Mutations in a nanobody against a DUF971 domain-containing protein

The target was a DUF971 domain-containing protein from a Chloroflexota bacterium.

Target sequence: MMAAELGVENVELSAEGVTIHWTDGHTCFYTGKYLRINCACAECVEEWTNRKLLDPATIDANIMALDYLKIGRYALQFLWSDGHYTGIYPFTMLRMLCQHVDDEG

Starting nanobody, numbered sequentially along the chain: QVQLQESGGGLVQAGGSLRLSCAASGILDNVLAMAWYRQTPGKQRERIAIITSRGHIVYVDSVKGRFTISRDDAKNTMYLQMNSLIPEDTAVYYCNLTRLEDRRLEKFWGRGTQVTVSS

Co-folded model of the target and the binder:
């Protein structure tokens, strides 16, 4: 298969949020809260029903990603300022969540 | 500026222990976290342990139960106690510090200390 795989070139963390520069030239920005409330880990989403266990109202509007890890070639894992770290965000999920970025594709 | 100096690396037999230290100096306002990374030749640096300024601690699975990160705030020093070492732990270990500067995260790195675990 010669189709380009979705990859991350750079991740920038700030008080305003997370910016991801993708290898296909797209740039995506996520506020910290938006990204945090979309966590799909077993602590945040019930596995069998997909019911959201996390109440978004409990997440501080100023929540911030403090660090990240690249998981294989397919996902990112964030450490949040509330101590939460169990969320794994596949690149495909991050692209679906992408907010108001330079979209040329 | 922030300067980080690692120490405590060396050669140890499998099953042995080492304690790494990272002394931080310079402008230490708004520190958010300190972390240990390691790197083997030809591979990307891997974060193995992180401690936030609020005391949250996270380890990667490969070191859980064997490694312990801690801080001494009076000395501005972070430690990594490494027990039950295996040859796969052989790497250069780097100290990392993250602070918030002008609303952006800044990262600072030490020069690294070699850990070699012989079988």
């Amino acid at each position: 298969m010669m189709a380009a795989e979705l990859g991350v070139e750079n991740v920038e963390l700030s008080a305003e949020g997370v910016t991801i520069h993708w290898t296909d030239g797209h740039t995506c920005f996520y506020t910290g809260k938006y990204l945090r409330i979309n966590c799909a880990c077993a602590e945040c989403v019930e596995e069998w029903t997909n019911r959201k266990l996390l109440d978004p109202a409990t997440i501080d509007a100023n929540i911030m990603a403090l660090d990240y890890l690249k998981i294989g070639r397919y996902a990112l894992q964030f450490l949040w300022s509330d101590g939460h770290y169990t969320g794994i965000y596949p690149f495909t999920m991050l692209r679906m969540l992408c907010q108001h970025v330079d979209d040329e594709g | 500026q922030v300067q980080l100096q690692e120490s405590g690396g060396g050669l140890v037999q499998a099953g042995g222990s080492l304690r790494l230290s990272c002394a931080a100096s310079g402008i230490l306002d708004n520190v958010l976290a300190m972390a240990w990374y390691r790197q083997t030749p030809g591979k990307q640096r891997e974060r193995i342990a992180i401690i936030t300024s609020r005391g949250h601690i996270v380890y990667v699975d490969s070191v859980k139960g064997r490694f312990t990160i801690s801080r001494d705030d009076a000395k501005n020093t972070m430690y990594l106690q490494m027990n039950s070492l295996i040859p796969e732990d052989t790497a250069v270990y780097y100290c990392n510090l993250t602070r918030l500067e002008d609303r952006r995260l800044e990262k600072f790195w030490g020069r690294g200390t070699q850990v070699t675990v012989s079988s």

All structures and effects on binding described here were computed, and none was measured.

Mutant 1. R104E, in CDR3, made the nanobody far less likely to bind, by the model. In the starting design, the first parent, R104 only grazed target L13 and S14. With glutamate there, the complex could not be placed with confidence. Reversing a charge may be unfavorable near an acidic stretch of the target, but the faint original contacts did not explain so large a loss.

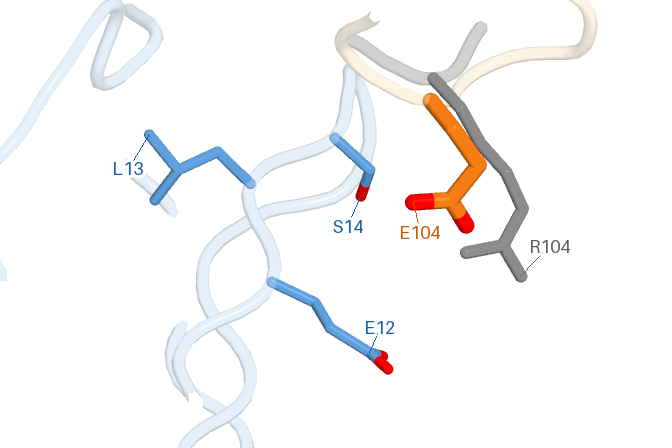
R104E beside target E12, L13 and S14, with the old side chain in gray, the new one in orange and target residues in blue. Each close-up shows one of several predicted models, with close polar atoms joined by dashes; the discussion ignores those that don't recur across predictions.

Mutant 2. R54K, in CDR2, left the predicted likelihood of binding about the same. Arginine had brushed target S81 in a loop, and lysine did likewise. Both are long and positively charged, and this peripheral site seemed not to distinguish them. The parent kept R54.

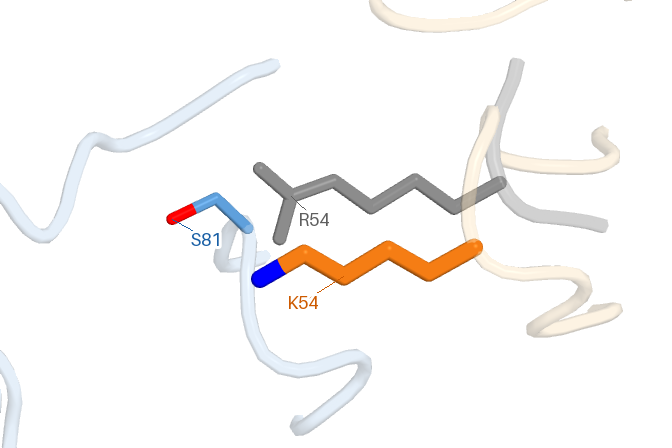
R54K near target S81.

Mutant 3. With H56F, in CDR2, the model judged the nanobody more likely to bind. Histidine had rested against target loop residues D82 and G83, and phenylalanine kept the same partners. Glycine has no side chain and leaves its backbone accessible, so a slightly larger, less polar ring may have covered that surface better. This mutant became the parent.

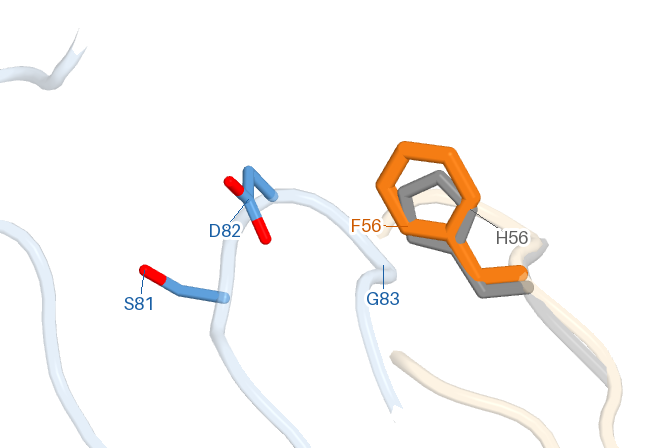
H56F with target S81, D82 and G83.

Mutant 4. L100F, in CDR3, was much less likely to bind in the prediction. The parent's leucine made only light contact with target A15 and M64, and the mutant had no reliable binding geometry. A rigid ring may have been hard to accommodate here, although those light contacts did not establish a cause. L100 stayed.

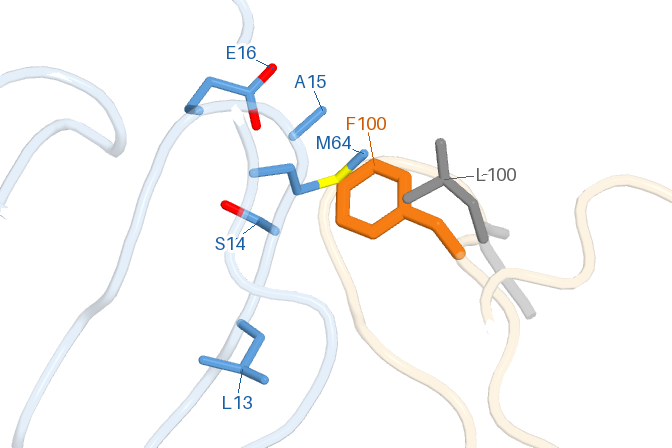
L100F, laid onto the parent's pose, with target L13, S14, A15, E16 and M64.

Mutant 5. R103S, also in CDR3, sharply lowered the modelled chance of binding. R103 had formed a backbone-to-backbone hydrogen bond with target A15, lain along A15 and E16, and made a salt bridge with E16. Serine has neither the reach nor the charge for that bridge, which probably contributed to the model's failure to dock the mutant convincingly. The mutation was dropped.

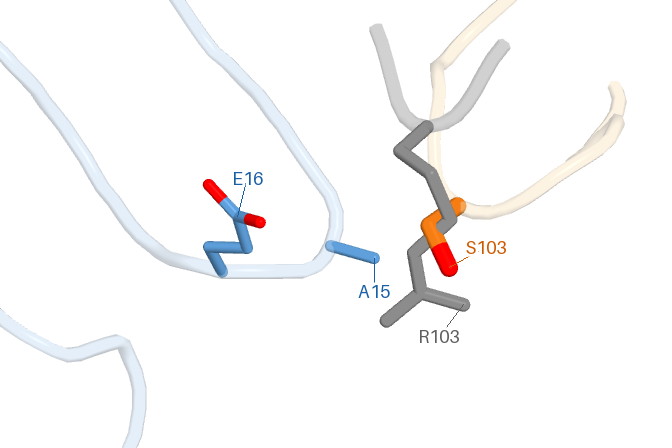
R103S next to target A15 and E16.

Mutant 6. L32V, in CDR1, left the nanobody far less likely to bind, according to the model. L32 had made a hydrophobic contact with L66 on a target strand, whereas the valine mutant settled into no dependable arrangement. Valine is also nonpolar, but it is shorter and branches closer to the backbone, so it may have fallen short of L66. The parent was unchanged.

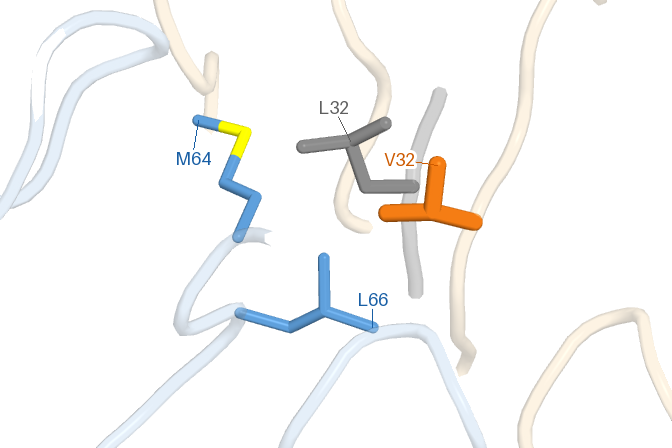
L32V with target M64 and L66.

Mutant 7. For L105F, in CDR3, predicted binding became much less likely. The backbone of L105 had been hydrogen-bonded to that of target L13, and the residue nestled among L13, S14 and L66. No trustworthy complex emerged with phenylalanine. The backbone bond probably left the side chain little freedom to shift, making a larger ring difficult to fit. Leucine was retained.

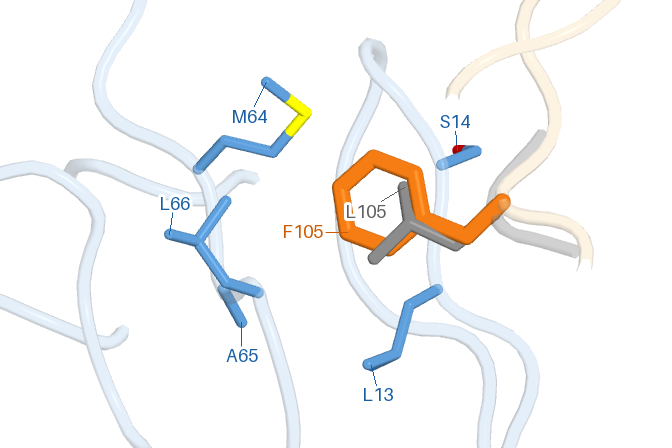
L105F, superimposed on the parent's pose, with target L13, S14, M64, A65 and L66.

Mutant 8. L105W was likewise far less likely to bind, by the model. Tryptophan replaced the leucine that sat against target L13, S14 and L66, and the binding position again became uncertain. Together with phenylalanine, this suggested that extra hydrophobic surface was no help when it came as a bulky aromatic group. It was not carried forward.

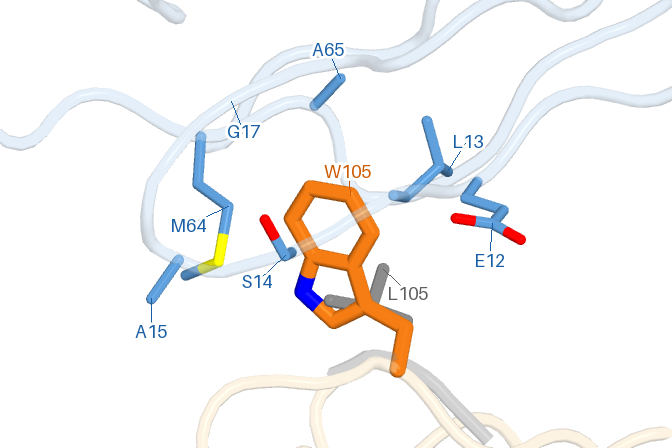
L105W, placed on the parent's pose, with target residues including L13, S14, A15, M64 and A65.

Mutant 9. V58A, in CDR2, greatly reduced the computed likelihood of binding. V58 had leaned on target Y85 in a loop, and with alanine the model found no convincing way to seat the nanobody. Removing two methyl groups probably took away useful nonpolar contact with the tyrosine. The parent kept V58.

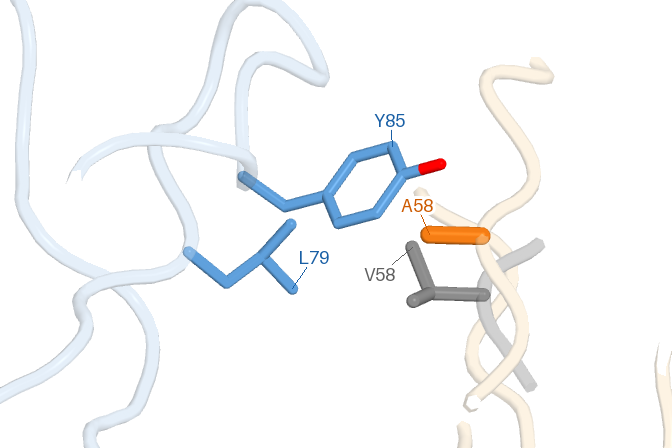
V58A with target L79 and Y85.

Mutant 10. The model rated L105Q, in CDR3, much less likely to bind. Leucine's fit against target L13, S14 and L66 gave way to an unreliable complex. Glutamine is closer to leucine in size than the aromatics were, but its polar amide would be poorly served between target leucines. The three replacements together suggested a need for both modest bulk and nonpolar character, and L105 remained.

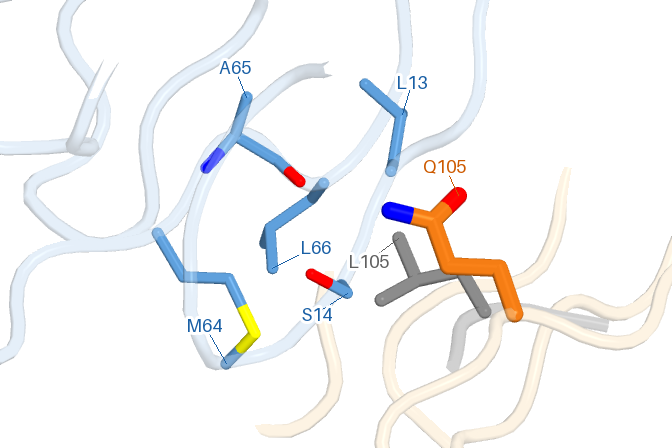
L105Q, overlaid on the parent's pose, with target L13, S14, M64, A65 and L66.

Mutant 11. T52S, in CDR2, made binding far less likely in the model. T52 had been in contact with target L66, and the serine mutant could not be positioned reliably. Serine keeps the hydroxyl but lacks threonine's methyl group, so the loss of that small nonpolar surface was a plausible cause. The mutation was discarded.

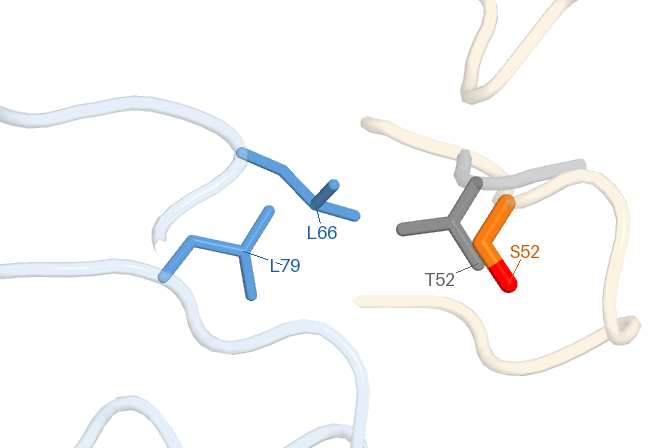
T52S beside target L66 and L79.

Mutant 12. L32M, in CDR1, was predicted to be more likely to bind. Methionine met target L66 just as leucine had, while elsewhere the nanobody's L105 lost its contact with target S14. The contacts alone therefore did not explain the gain. A longer, flexible side chain may have settled against L66 more comfortably, consistent with the poor result for the shorter valine. This mutant, carrying L32M and H56F, became the parent.

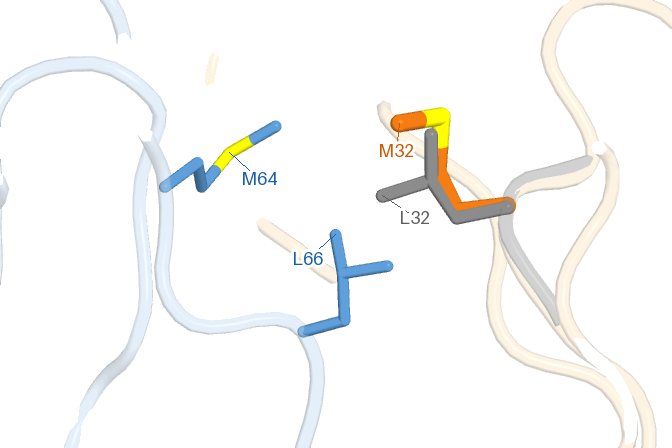
L32M near target M64 and L66.

Mutant 13. With F56L, in CDR2, the modelled prospect of binding fell steeply. Phenylalanine had spanned target D82 and G83, but leucine reached only G83. As leucine is also hydrophobic, the difference suggested that the breadth of a flat ring mattered, a feature shared by the original histidine. F56 was kept.

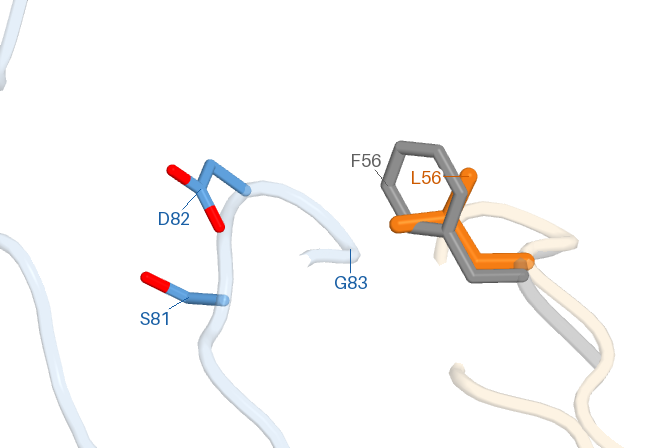
F56L with target S81, D82 and G83.

Mutant 14. R104Y, in CDR3, came out far less likely to bind in the prediction. Arginine still only skimmed target L13 and S14, yet tyrosine left the model without a credible complex. Since a neutral replacement fared badly too, an added negative charge could not be the whole explanation at this position. Arginine may have supported the loop's shape or supplied a useful positive charge, but the contacts did not settle this. R104 stayed.

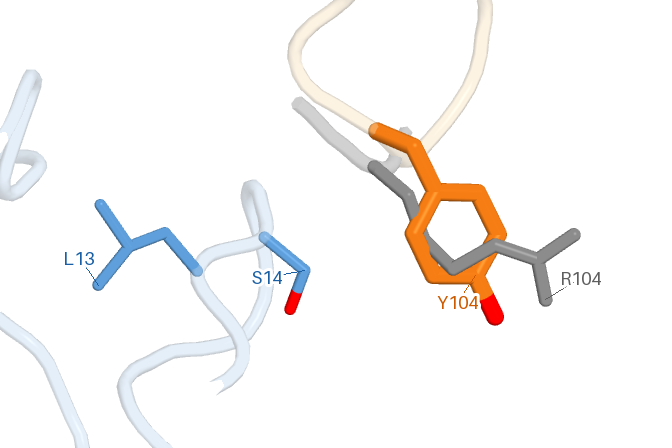
R104Y next to target L13 and S14.

Mutant 15. F56V, in CDR2, was much less likely to bind, by the model. Like leucine, valine held on to target G83 but lost the contact with D82. Both aliphatic replacements thus covered less of the loop than either ring had, supporting the inference that shape counted here as well as hydrophobicity. The parent was unchanged.

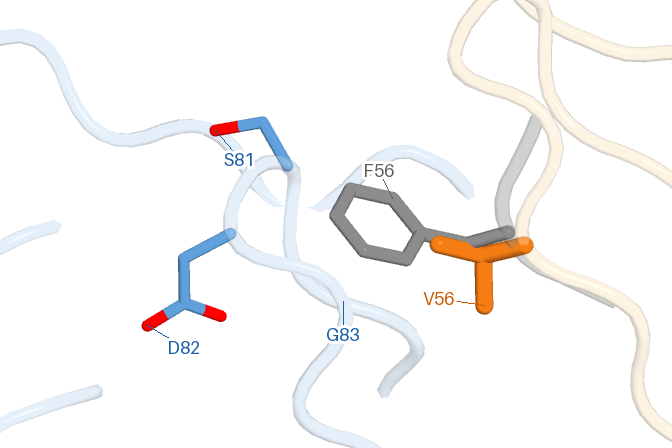
F56V beside target S81, D82 and G83.

Mutant 16. A33T, in CDR1, raised the predicted likelihood of binding. Alanine had made no consistent contact with the target, whereas threonine reached L66, joining the nanobody's M32, T52 and L105 around that residue. The slightly larger, branched side chain probably filled space that alanine had left open. This mutant became the parent, with L32M and H56F retained.

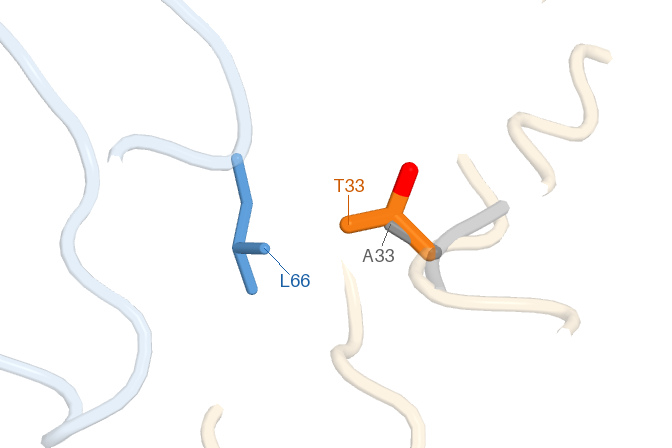
A33T with target L66.

Mutant 17. R103G, in CDR3, made the nanobody less likely to bind, the model indicated. The backbone hydrogen bond to target A15 survived, but the side-chain contacts with A15 and E16 disappeared, along with the salt bridge to E16. The backbone bond evidently could not make up for them. The decline was milder than for serine, although the parents differed and the contacts did not explain the gap. R103 was kept.

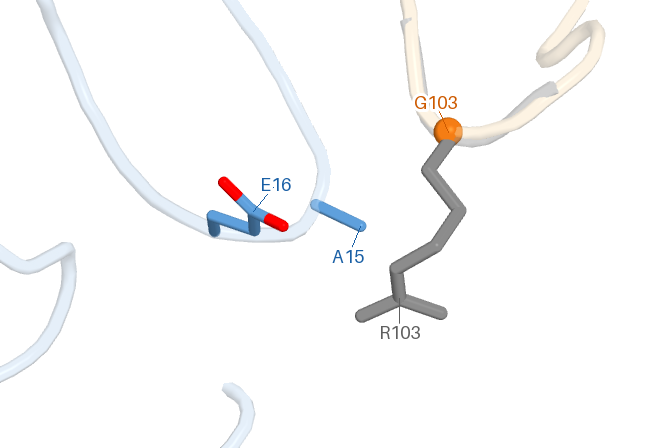
R103G near target A15 and E16.

Mutant 18. For R103F, the computed chance of binding was far lower. Phenylalanine preserved the backbone hydrogen bond and lay against target A15, but offered E16 neither contact nor a countercharge. Bulk therefore did not replace arginine, and a nonpolar ring beside a carboxylate may have carried a further cost. Every replacement tried here lacked the positive charge, pointing to the salt bridge as important. The mutation was dropped.

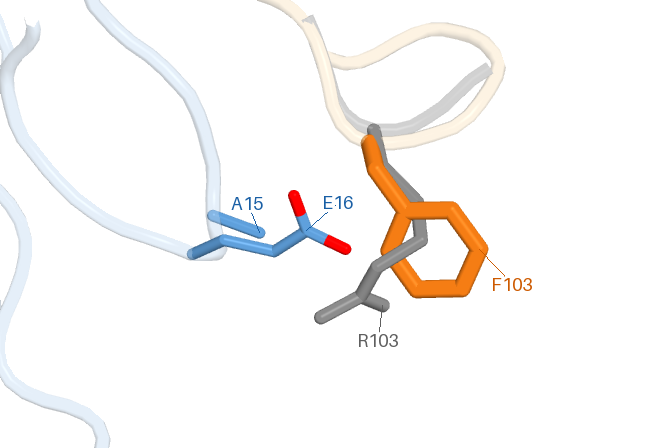
R103F with target A15 and E16.

Mutant 19. T52S, in CDR2, now made in the parent carrying M32 and T33, was less likely to bind by the model. Threonine had touched both target L66 and L79, while serine only brushed L66. The loss was smaller than in mutant 11, perhaps because the CDR1 mutations gave extra support around L66. Both results suggested that threonine's methyl group was useful, and T52 stayed.

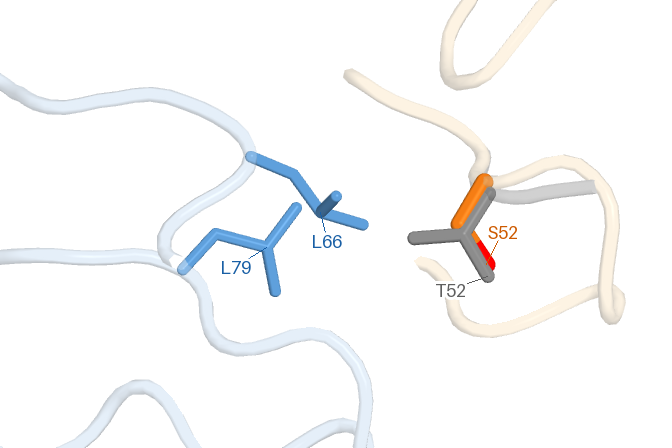
T52S with target L66 and L79.

The best design overall was mutant 16, which combined L32M, A33T and H56F. The model placed its interface with confidence and rated it far more likely to bind than the starting nanobody.

Final sequence: QVQLQESGGGLVQAGGSLRLSCAASGILDNVMTMAWYRQTPGKQRERIAIITSRGFIVYVDSVKGRFTISRDDAKNTMYLQMNSLIPEDTAVYYCNLTRLEDRRLEKFWGRGTQVTVSS

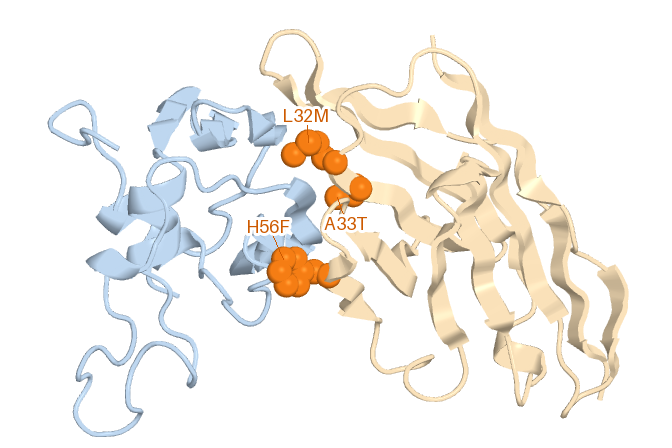
The whole final complex, with the target in pale blue, the nanobody in pale orange and the side chains that differed from the start as orange spheres.

The predictions favored a close nonpolar fit around target L66, supplied by a flexible methionine at nanobody position 32, threonines at 33 and 52, and leucine at 105. L105 also met target L13 and M64 and formed a backbone hydrogen bond with L13, while L100 lay against M64. In CDR2, the model preferred an aromatic ring at 56 over target D82 and G83, with phenylalanine the best tried, and valine over alanine at 58 against target Y85.

Opposite the acidic target residues, the modelled interface used positive charges. R103 paired with target E16 and hydrogen-bonded through its backbone to A15. Framework R47 and CDR3 K107 formed salt bridges with target D67, and I50 lay against D67 and L79, though these three nanobody positions were never varied.

The predictions argued against smaller side chains at nanobody positions 32, 52 and 58, aromatics at 100 and 105, a polar amide at 105, and aliphatic residues at 56. They also favored keeping arginine at both 103 and 104, despite how little R104 touched the target. Only the conservative swap to lysine at the peripheral position 54 made no appreciable difference.